Engineer: The target is a bacterial type II restriction endonuclease DpnII-like domain-containing protein.

Target sequence: MKETGLFNLLENHIINNLVDYVTGVEVGMDTNGRKNRTGDAMEDLVESYLIKHGLIKNVTYFKEMKKTEIENKFNINLNCISNQGKTEKRFDFVIYTNNHVYACECNFYGSNGSKLNETARSYKNIALEAQNLKNFTFVWFTDGIGWNAAKHNLEETFDVLDTMYNLNDLDNGVIDKLLNPIKL

Starting minibinder: SEERREELRRRAEALRSELLDAAPRAFRELFQMSQDESVTDAEWRRVVAEKKQTLRSYLSEILAIIEELRQ

Here is the predicted structure of the unmutated complex.
């Protein structure tokens, strides 16, 4: 585990990823603007933790991936995920490690969110539909003072979705725990 | 010398670790500032510039070390 591999051809790939990461971070800072785009800022924040963990864009994590794309790429059956009969589900992030798919949604409710209860109900349904899937975990990164008014619905969703995390969880290394479960 | 190369390797590892830790902190601070109505546009732009410079500074030093080690 020594870093002498920084001269290795494989380490050149890691170095190029680091340059791409910093460039992407700088672009994200410029485009997210001060006052708006809290959803986009939340996604950028979550992505920064994925990269810190060592995930690689378009290799071990993917953005804005549809259910059918997940099925085809990872050879997994997600027919039970119905999205309440609506448009085919697209997840903000998809992580693929250790032959396991983690499909993630990210959102932030900085004030009284008009769709907060609808989102919680939608994600509760996804969690229930996914309970018997092997090699598939639904993950929800969410935070914001807007949850004070919807605390009951958040607690109900947490009862069926163990993988619901806030910003404090991210700071405390929850990505590491999620992706490296204890093996028996 | 081999001692110099080992010292450079250790420094590059430390800088990489610092860079990877600094990026989430920068985004979190900017995110929190975006929610604070008392933060002015000038203050926002100054903090964005500061965070970008910090990250770019780590990256530049790492790349300089790698270049020296390749020679």
């Amino acid at each position: 585990m020594k870093e002498t591999g920084l001269f290795n051809l494989l380490e050149n790939h890691i170095i190029n990823n680091l340059v791409d990461y910093v460039t992407g971070v700088e672009v994200g800072m410029d485009t997210n603007g001060r006052k708006n785009r809290t959803g986009d800022a939340m996604e950028d924040l979550v992505e920064s933790y994925l990269i810190k963990h060592g995930l690689i864009k378009n290799v071990t994590y993917f953005k804005e991936m549809k259910k059918t794309e997940i099925e085809n790429k990872f050879n997994i059956n997600l027919n039970c995920i119905s999205n309440q009969g609506k448009t085919e589900k697209r997840f903000d992030f998809v992580i693929y490690t250790n032959n396991h798919v983690y499909a993630c949604e990210c959102n932030f409710y900085g004030s009284n969110g008009s769709k907060l209860n609808e989102t919680a109900r939608s994600y509760k349904n996804i969690a229930l539909e996914a309970q018997n899937l092997k090699n598939f975990t639904f993950v929800w990164f969410t935070d914001g003072i807007g949850w004070n008014a919807a605390k009951h619905n958040l607690e109900e969703t947490f009862d069926v979705l163990d993988t619901m995390y806030n910003l404090n969880d991210l700071d405390n290394g929850v990505i590491d725990k999620l992706l490296n479960p204890i093996k028996l | 010398s081999e001692e110099r190369r080992e010292e450079l390797r250790r420094r590059a590892e430390a800088l990489r670790s610092e860079l990877l830790d600094a990026a989430p902190r920068a985004f979190r601070e900017l995110f929190q500032m975006s929610q604070d109505e008392s933060v002015t546009d000038a203050e926002w732009r100054r903090v964005v510039a500061e965070k970008k410079q910090t990250l770019r500074s780590y990256l530049s030093e790492i790349l300089a070390i790698i270049e020296e080690l390749r020679q």

Analyst: All structures and binding effects here are computed, not measured.

Engineer: What happens with binder mutations glutamate 13 to aspartate, in helix 1, and glutamate 37 to aspartate, in the loop?

Analyst: Predicted stability is essentially unchanged, so the starting design remains the current lead. It has no reliable binding pose for comparison. Asp13 makes no lasting contact, and Asp37 only grazes target Arg34.

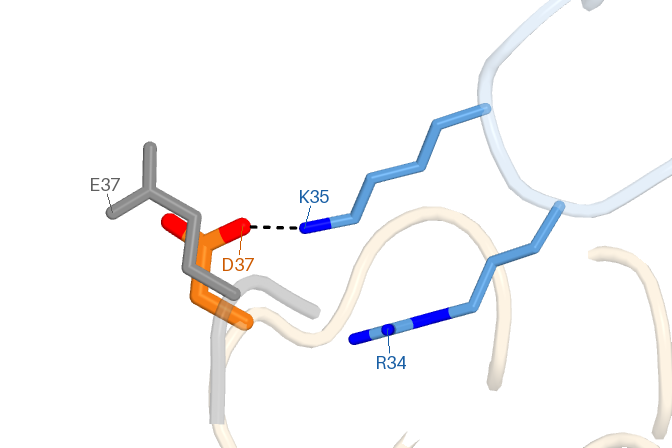
Glutamate 37 (gray) to aspartate (orange), with target Arg34 and Lys35 in blue. In every panel, a dashed line is a polar contact in that particular model; some don't hold up in repeat predictions, and the text doesn't count them.

Engineer: And aspartate 36 to arginine in the loop, with leucine 63 to serine in helix 2?

Analyst: They are predicted to destabilize the complex. One reverses a charge and the other removes hydrophobic bulk, but no dependable pose shows which matters.

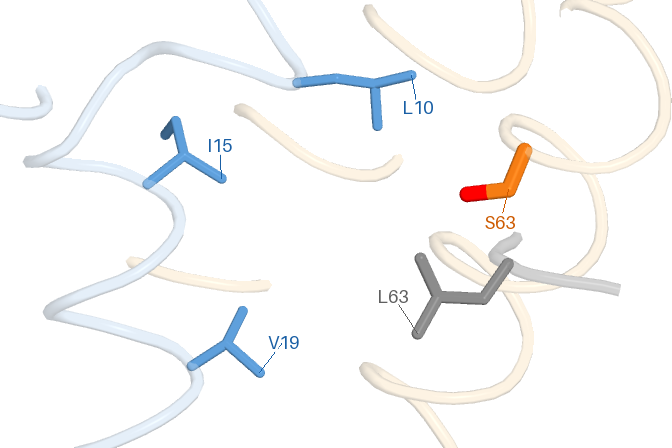
Leucine 63 to serine, with target Leu10, Ile15 and Val19.

Engineer: How about leucine 19 to lysine in helix 1, plus glutamate 37 to glutamine?

Analyst: Destabilization is predicted. Both make the binder's charge more positive, though its placement is too uncertain to explain the result.

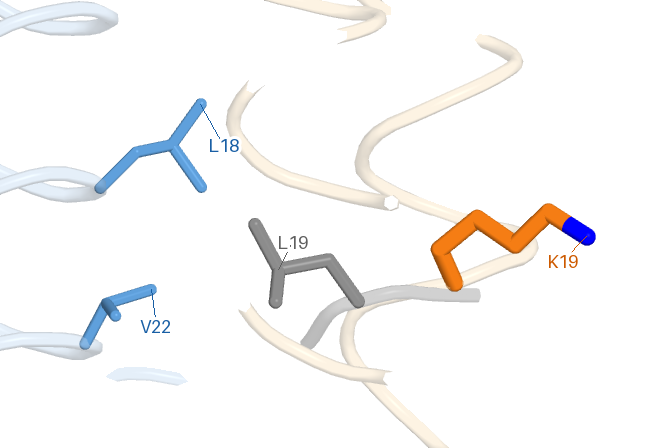
Leucine 19 to lysine, with target Leu18 and Val22.

Engineer: Arginine 28 to tyrosine in helix 1, and aspartate 41 to glutamine in helix 2?

Analyst: The pair is expected to destabilize the complex. Each removes a charge, but the contacts remain unresolved.

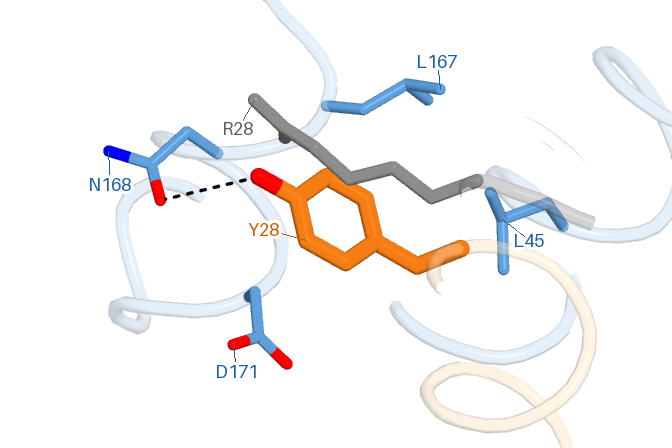
Arginine 28 to tyrosine, with target Leu45, Leu167 and Asp171.

Engineer: What about aspartate 36 to isoleucine, with valine 48 to isoleucine in helix 2?

Analyst: The modelled complex is destabilized. The added hydrophobic surface brings no settled pose to interpret.

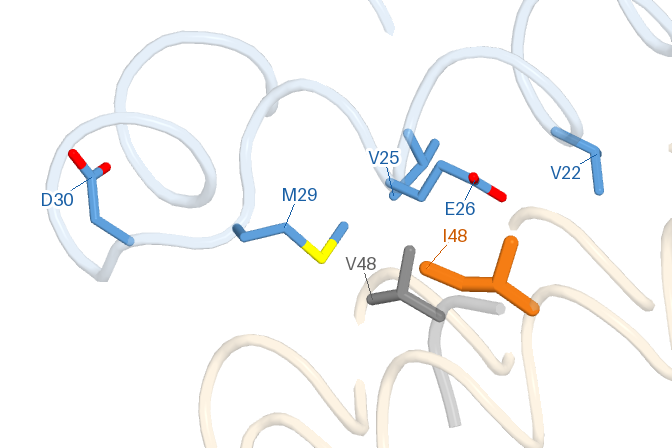
Valine 48 to isoleucine, with target Val25, Glu26 and Met29.

Engineer: Leucine 19 to valine and valine 48 to glutamate?

Analyst: These are also predicted to destabilize it. Valine generally suits helices less than leucine, but without trustworthy contacts the cause stays open.

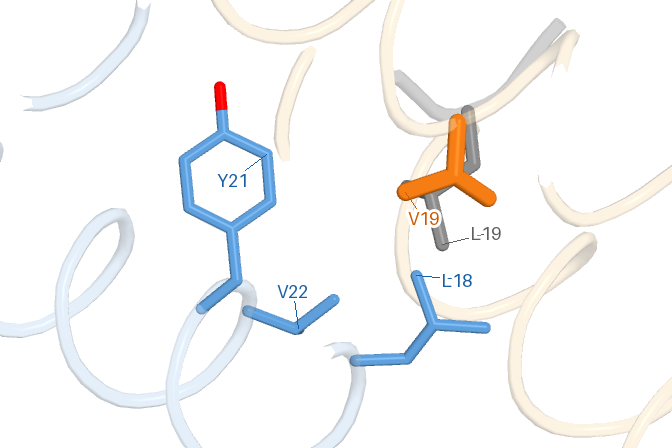
Leucine 19 to valine, with target Leu18, Tyr21 and Val22.

Engineer: What follows from phenylalanine 31 to methionine in helix 1, and arginine 70 to glutamate in helix 2?

Analyst: Computed stability stays about level. The binder still lacks a clear placement, and the starting design remains the current lead.

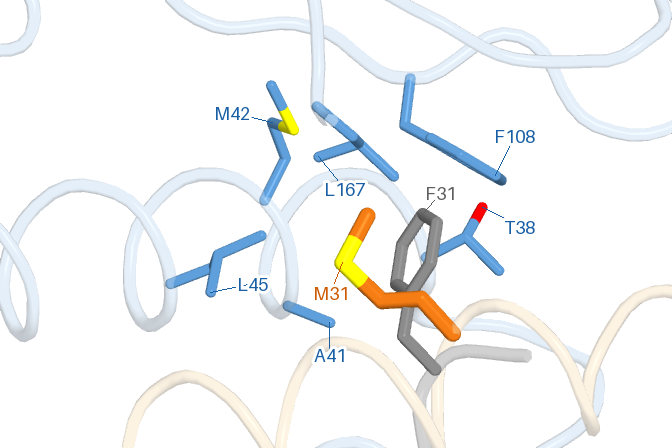
Phenylalanine 31 to methionine, with target Met42, Leu45 and Phe108.

Engineer: Alanine 26 to arginine in helix 1, with tryptophan 44 to tyrosine in helix 2?

Analyst: This design is predicted to stabilize the complex and becomes the current lead. A defined pose emerges, with Tyr44 against target Met29 and Arg37, while Arg26 has no consistent partner. The smaller ring may fit those flexible side chains better, but neither mutation is tested alone.

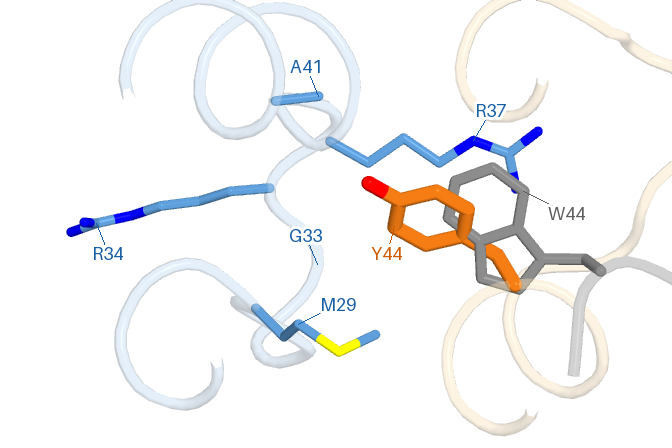
Tryptophan 44 to tyrosine, with target Met29, Arg34 and Arg37.

Engineer: From there, leucine 19 to methionine and alanine 23 to isoleucine, both in helix 1?

Analyst: They are predicted to destabilize the complex greatly. In the current lead, Leu19 rests on target Leu18 and Ala23 on target Tyr21; now the pose becomes uncertain. Isoleucine may crowd a space suited to alanine, though methionine could contribute.

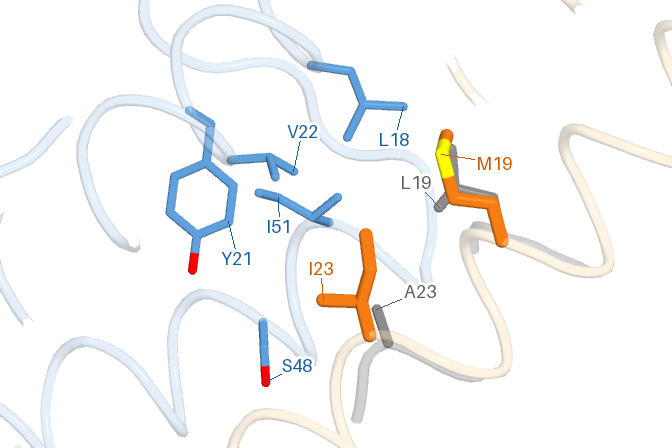
Alanine 23 to isoleucine and leucine 19 to methionine, with target Leu18, Tyr21 and Ser48.

Engineer: Glutamine 35 to phenylalanine, at the end of helix 1, plus arginine 70 to histidine?

Analyst: Strong destabilization is expected. Beforehand, Gln35 lies against target Phe108 and Arg70 forms a salt bridge with target Glu11; afterward, no reliable pose remains. Histidine, shorter and mostly neutral, probably cannot sustain that bridge, and the rigid phenylalanine may fit poorly.

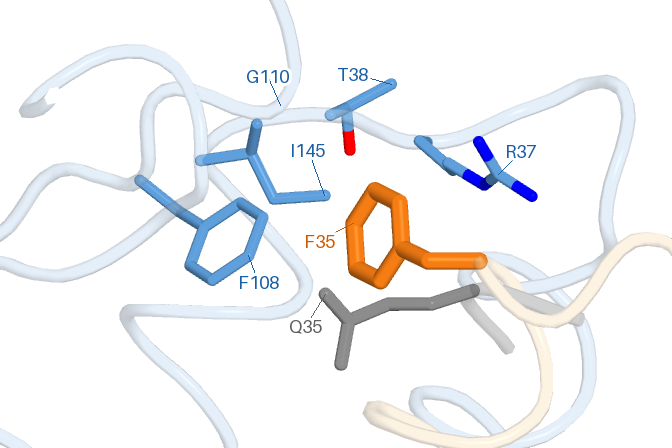
Glutamine 35 to phenylalanine, with target Thr38, Phe108 and Ile145.

Engineer: How about valine 48 to alanine and leucine 69 to alanine, both in helix 2?

Analyst: Together they are predicted to stabilize the complex greatly, and both join the current lead. Position 48 gives up its contact with target Met29, while Ala69 settles against target Phe7, which leucine only brushes.

Binder Leu20, Leu55 and Leu59 gain packing against target Ile51, Val25 and Val22, respectively. Binder Phe27 leaves target Tyr21, and binder Arg56 leaves target Val22. Smaller, helix-friendly alanines may let the binder reseat on this hydrophobic surface.

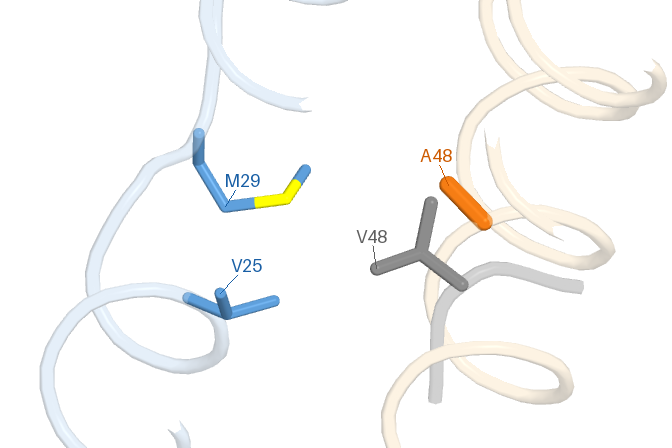
Valine 48 to alanine, with target Val25 and Met29.

Engineer: Glutamate 2 to glutamine in helix 1, with alanine 69 to glutamate?

Analyst: The prediction is a destabilized complex. Gln2 removes a like-charge pairing with target Glu3, but Glu69 puts a charge against the nonpolar target Phe7, which may cost more. Contacts also shift elsewhere: binder Asp21 gains a salt bridge with target Lys52, while binder Pro24, Phe31 and Leu55 lose target Lys52, Leu45 and Val25, respectively.

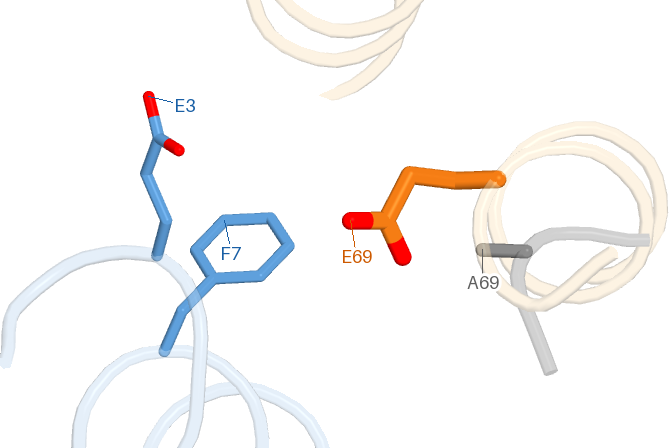
Alanine 69 to glutamate, with target Glu3 and Phe7.

Engineer: Proline 24 to phenylalanine and glutamine 35 to arginine, both in helix 1?

Analyst: These are predicted to destabilize the complex severely. Pro24 nestles against target Ser48, Tyr49 and Lys52, and Gln35 against target Phe108. The larger replacements leave no dependable pose, perhaps because one or both lack room.

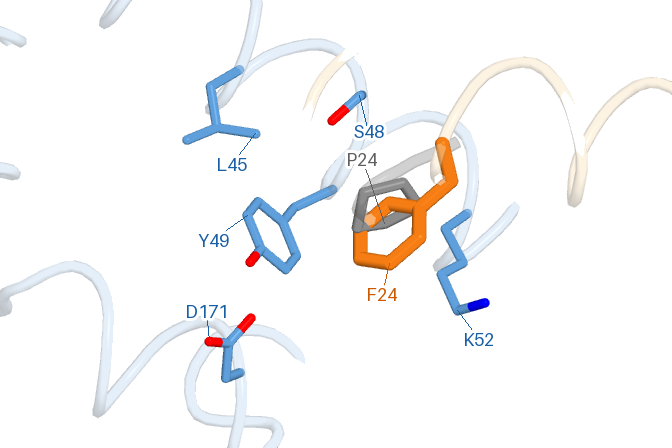
Proline 24 to phenylalanine, with target Ser48, Tyr49 and Lys52.

Engineer: What about aspartate 21 to asparagine in helix 1, and leucine 59 to phenylalanine in helix 2?

Analyst: The pair is computed to destabilize the complex. Asn21 hydrogen-bonds to target Lys52, which aspartate scarcely reaches. Phe59 keeps target Leu18 and Val19 but trades Val22 for Ile15. Binder Leu20 and Leu55 lose target Ile51 and Val25, suggesting that the ring displaces the helices.

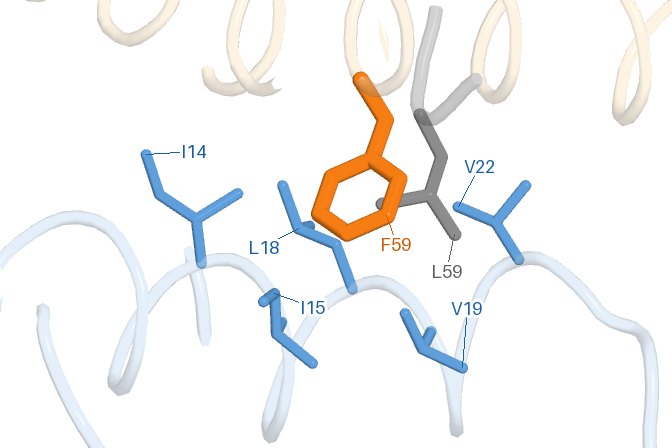
Leucine 59 to phenylalanine, with target Ile15, Leu18, Val19 and Val22.

Engineer: Arginine 45 to phenylalanine and leucine 59 to glutamine, both in helix 2?

Analyst: A large destabilization is predicted. Position 45 goes from no steady partner to skimming target Arg37. Gln59 abandons target Leu18, Val19 and Val22 for Tyr21, and binder Phe27 and Leu55 lose packing, although binder Ile62 reaches target Leu18. A polar amide probably suits that hydrophobic patch poorly, but its effect is not isolated.

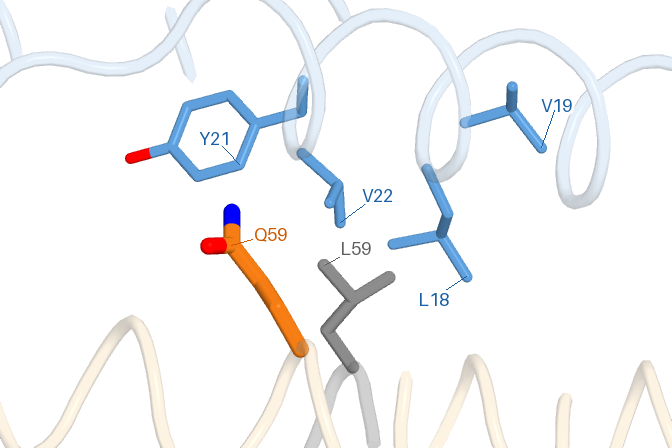
Leucine 59 to glutamine, with target Leu18, Val19, Tyr21 and Val22.

Engineer: Proline 24 to glycine, with aspartate 36 to arginine?

Analyst: They are expected to destabilize the complex sharply. The current lead has Pro24 against target Ser48, Tyr49 and Lys52, and a backbone hydrogen bond from Asp36 to target Arg37; this design has no clear pose. Glycine sacrifices packing surface and rigidity, while arginine may repel target Arg37.

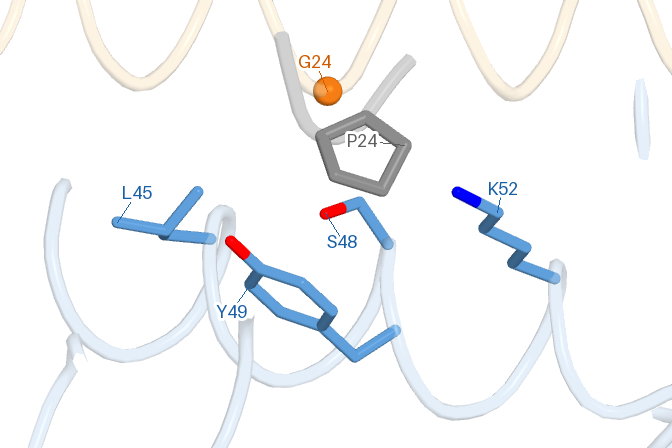
Proline 24 to glycine, with target Ser48, Tyr49 and Lys52.

Engineer: Leucine 20 to valine and glutamine 35 to glutamate, both in helix 1?

Analyst: They are predicted to stabilize the complex, so the current lead takes both. Position 20 still meets target Ile51, and position 35 target Phe108. Binder Met33 gains a backbone hydrogen bond to target Arg37, and binder Asp41 gains packing against target Arg34. A small repositioning, or added negative charge near those arginines, could be responsible.

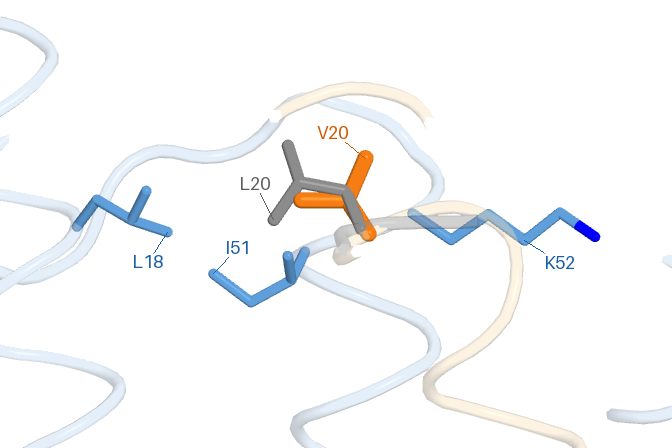
Leucine 20 to valine, with target Leu18, Ile51 and Lys52.

Engineer: Which design is best overall?

Analyst: That one, carrying Val20, Arg26, Glu35, Tyr44, Ala48 and Ala69. Together, these mutations are predicted to stabilize the complex greatly relative to the start, with a confidently modelled interface.

Final sequence: SEERREELRRRAEALRSELVDAAPRRFRELFQMSEDESVTDAEYRRVAAEKKQTLRSYLSEILAIIEEARQ

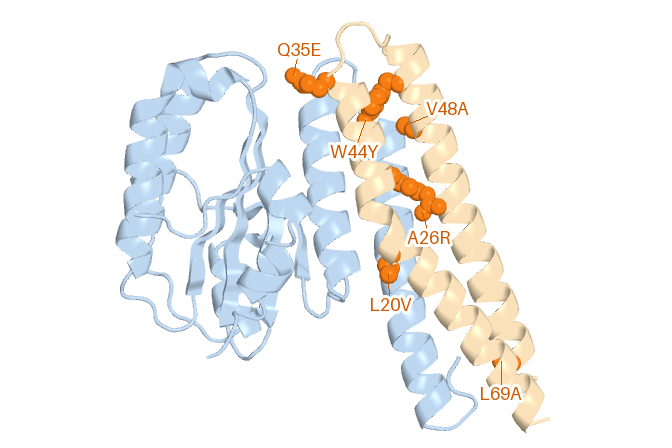
The final complex, with the target pale blue, the binder pale orange and mutated side chains as orange spheres.

Engineer: What does this target want from a binder?

Analyst: The predictions favor hydrophobic packing from both helices. On helix 1, aromatic Phe27 lies against target Val25, Met29 and Leu45, and Phe31 among target Met42, Leu45, Phe108 and Leu167. Compact Val20, Ala23 and Pro24 fit the target's Ser48 to Lys52 stretch. On helix 2, aliphatic Leu55, Leu59 and Leu63 cover target Ile15, Leu18, Val19, Val22 and Val25, with small side chains favored at binder positions 48 and 69.

Around that core, they favor complementary polar groups. Binder Asp41 pairs with target Arg34 and Arg37, and the latter also receives backbone hydrogen bonds around the binder's loop and packing from its Tyr44. Binder Arg28, Lys52 and Arg56 form salt bridges with target Asp171, Asp30 and Glu26, respectively.

The predictions disfavor bulk at binder positions 23 and 35, phenylalanine or glycine at 24, arginine at 36, aromatic or polar replacements at 59, and glutamate at 69. Because the mutations come in pairs, each of those preferences remains an inference.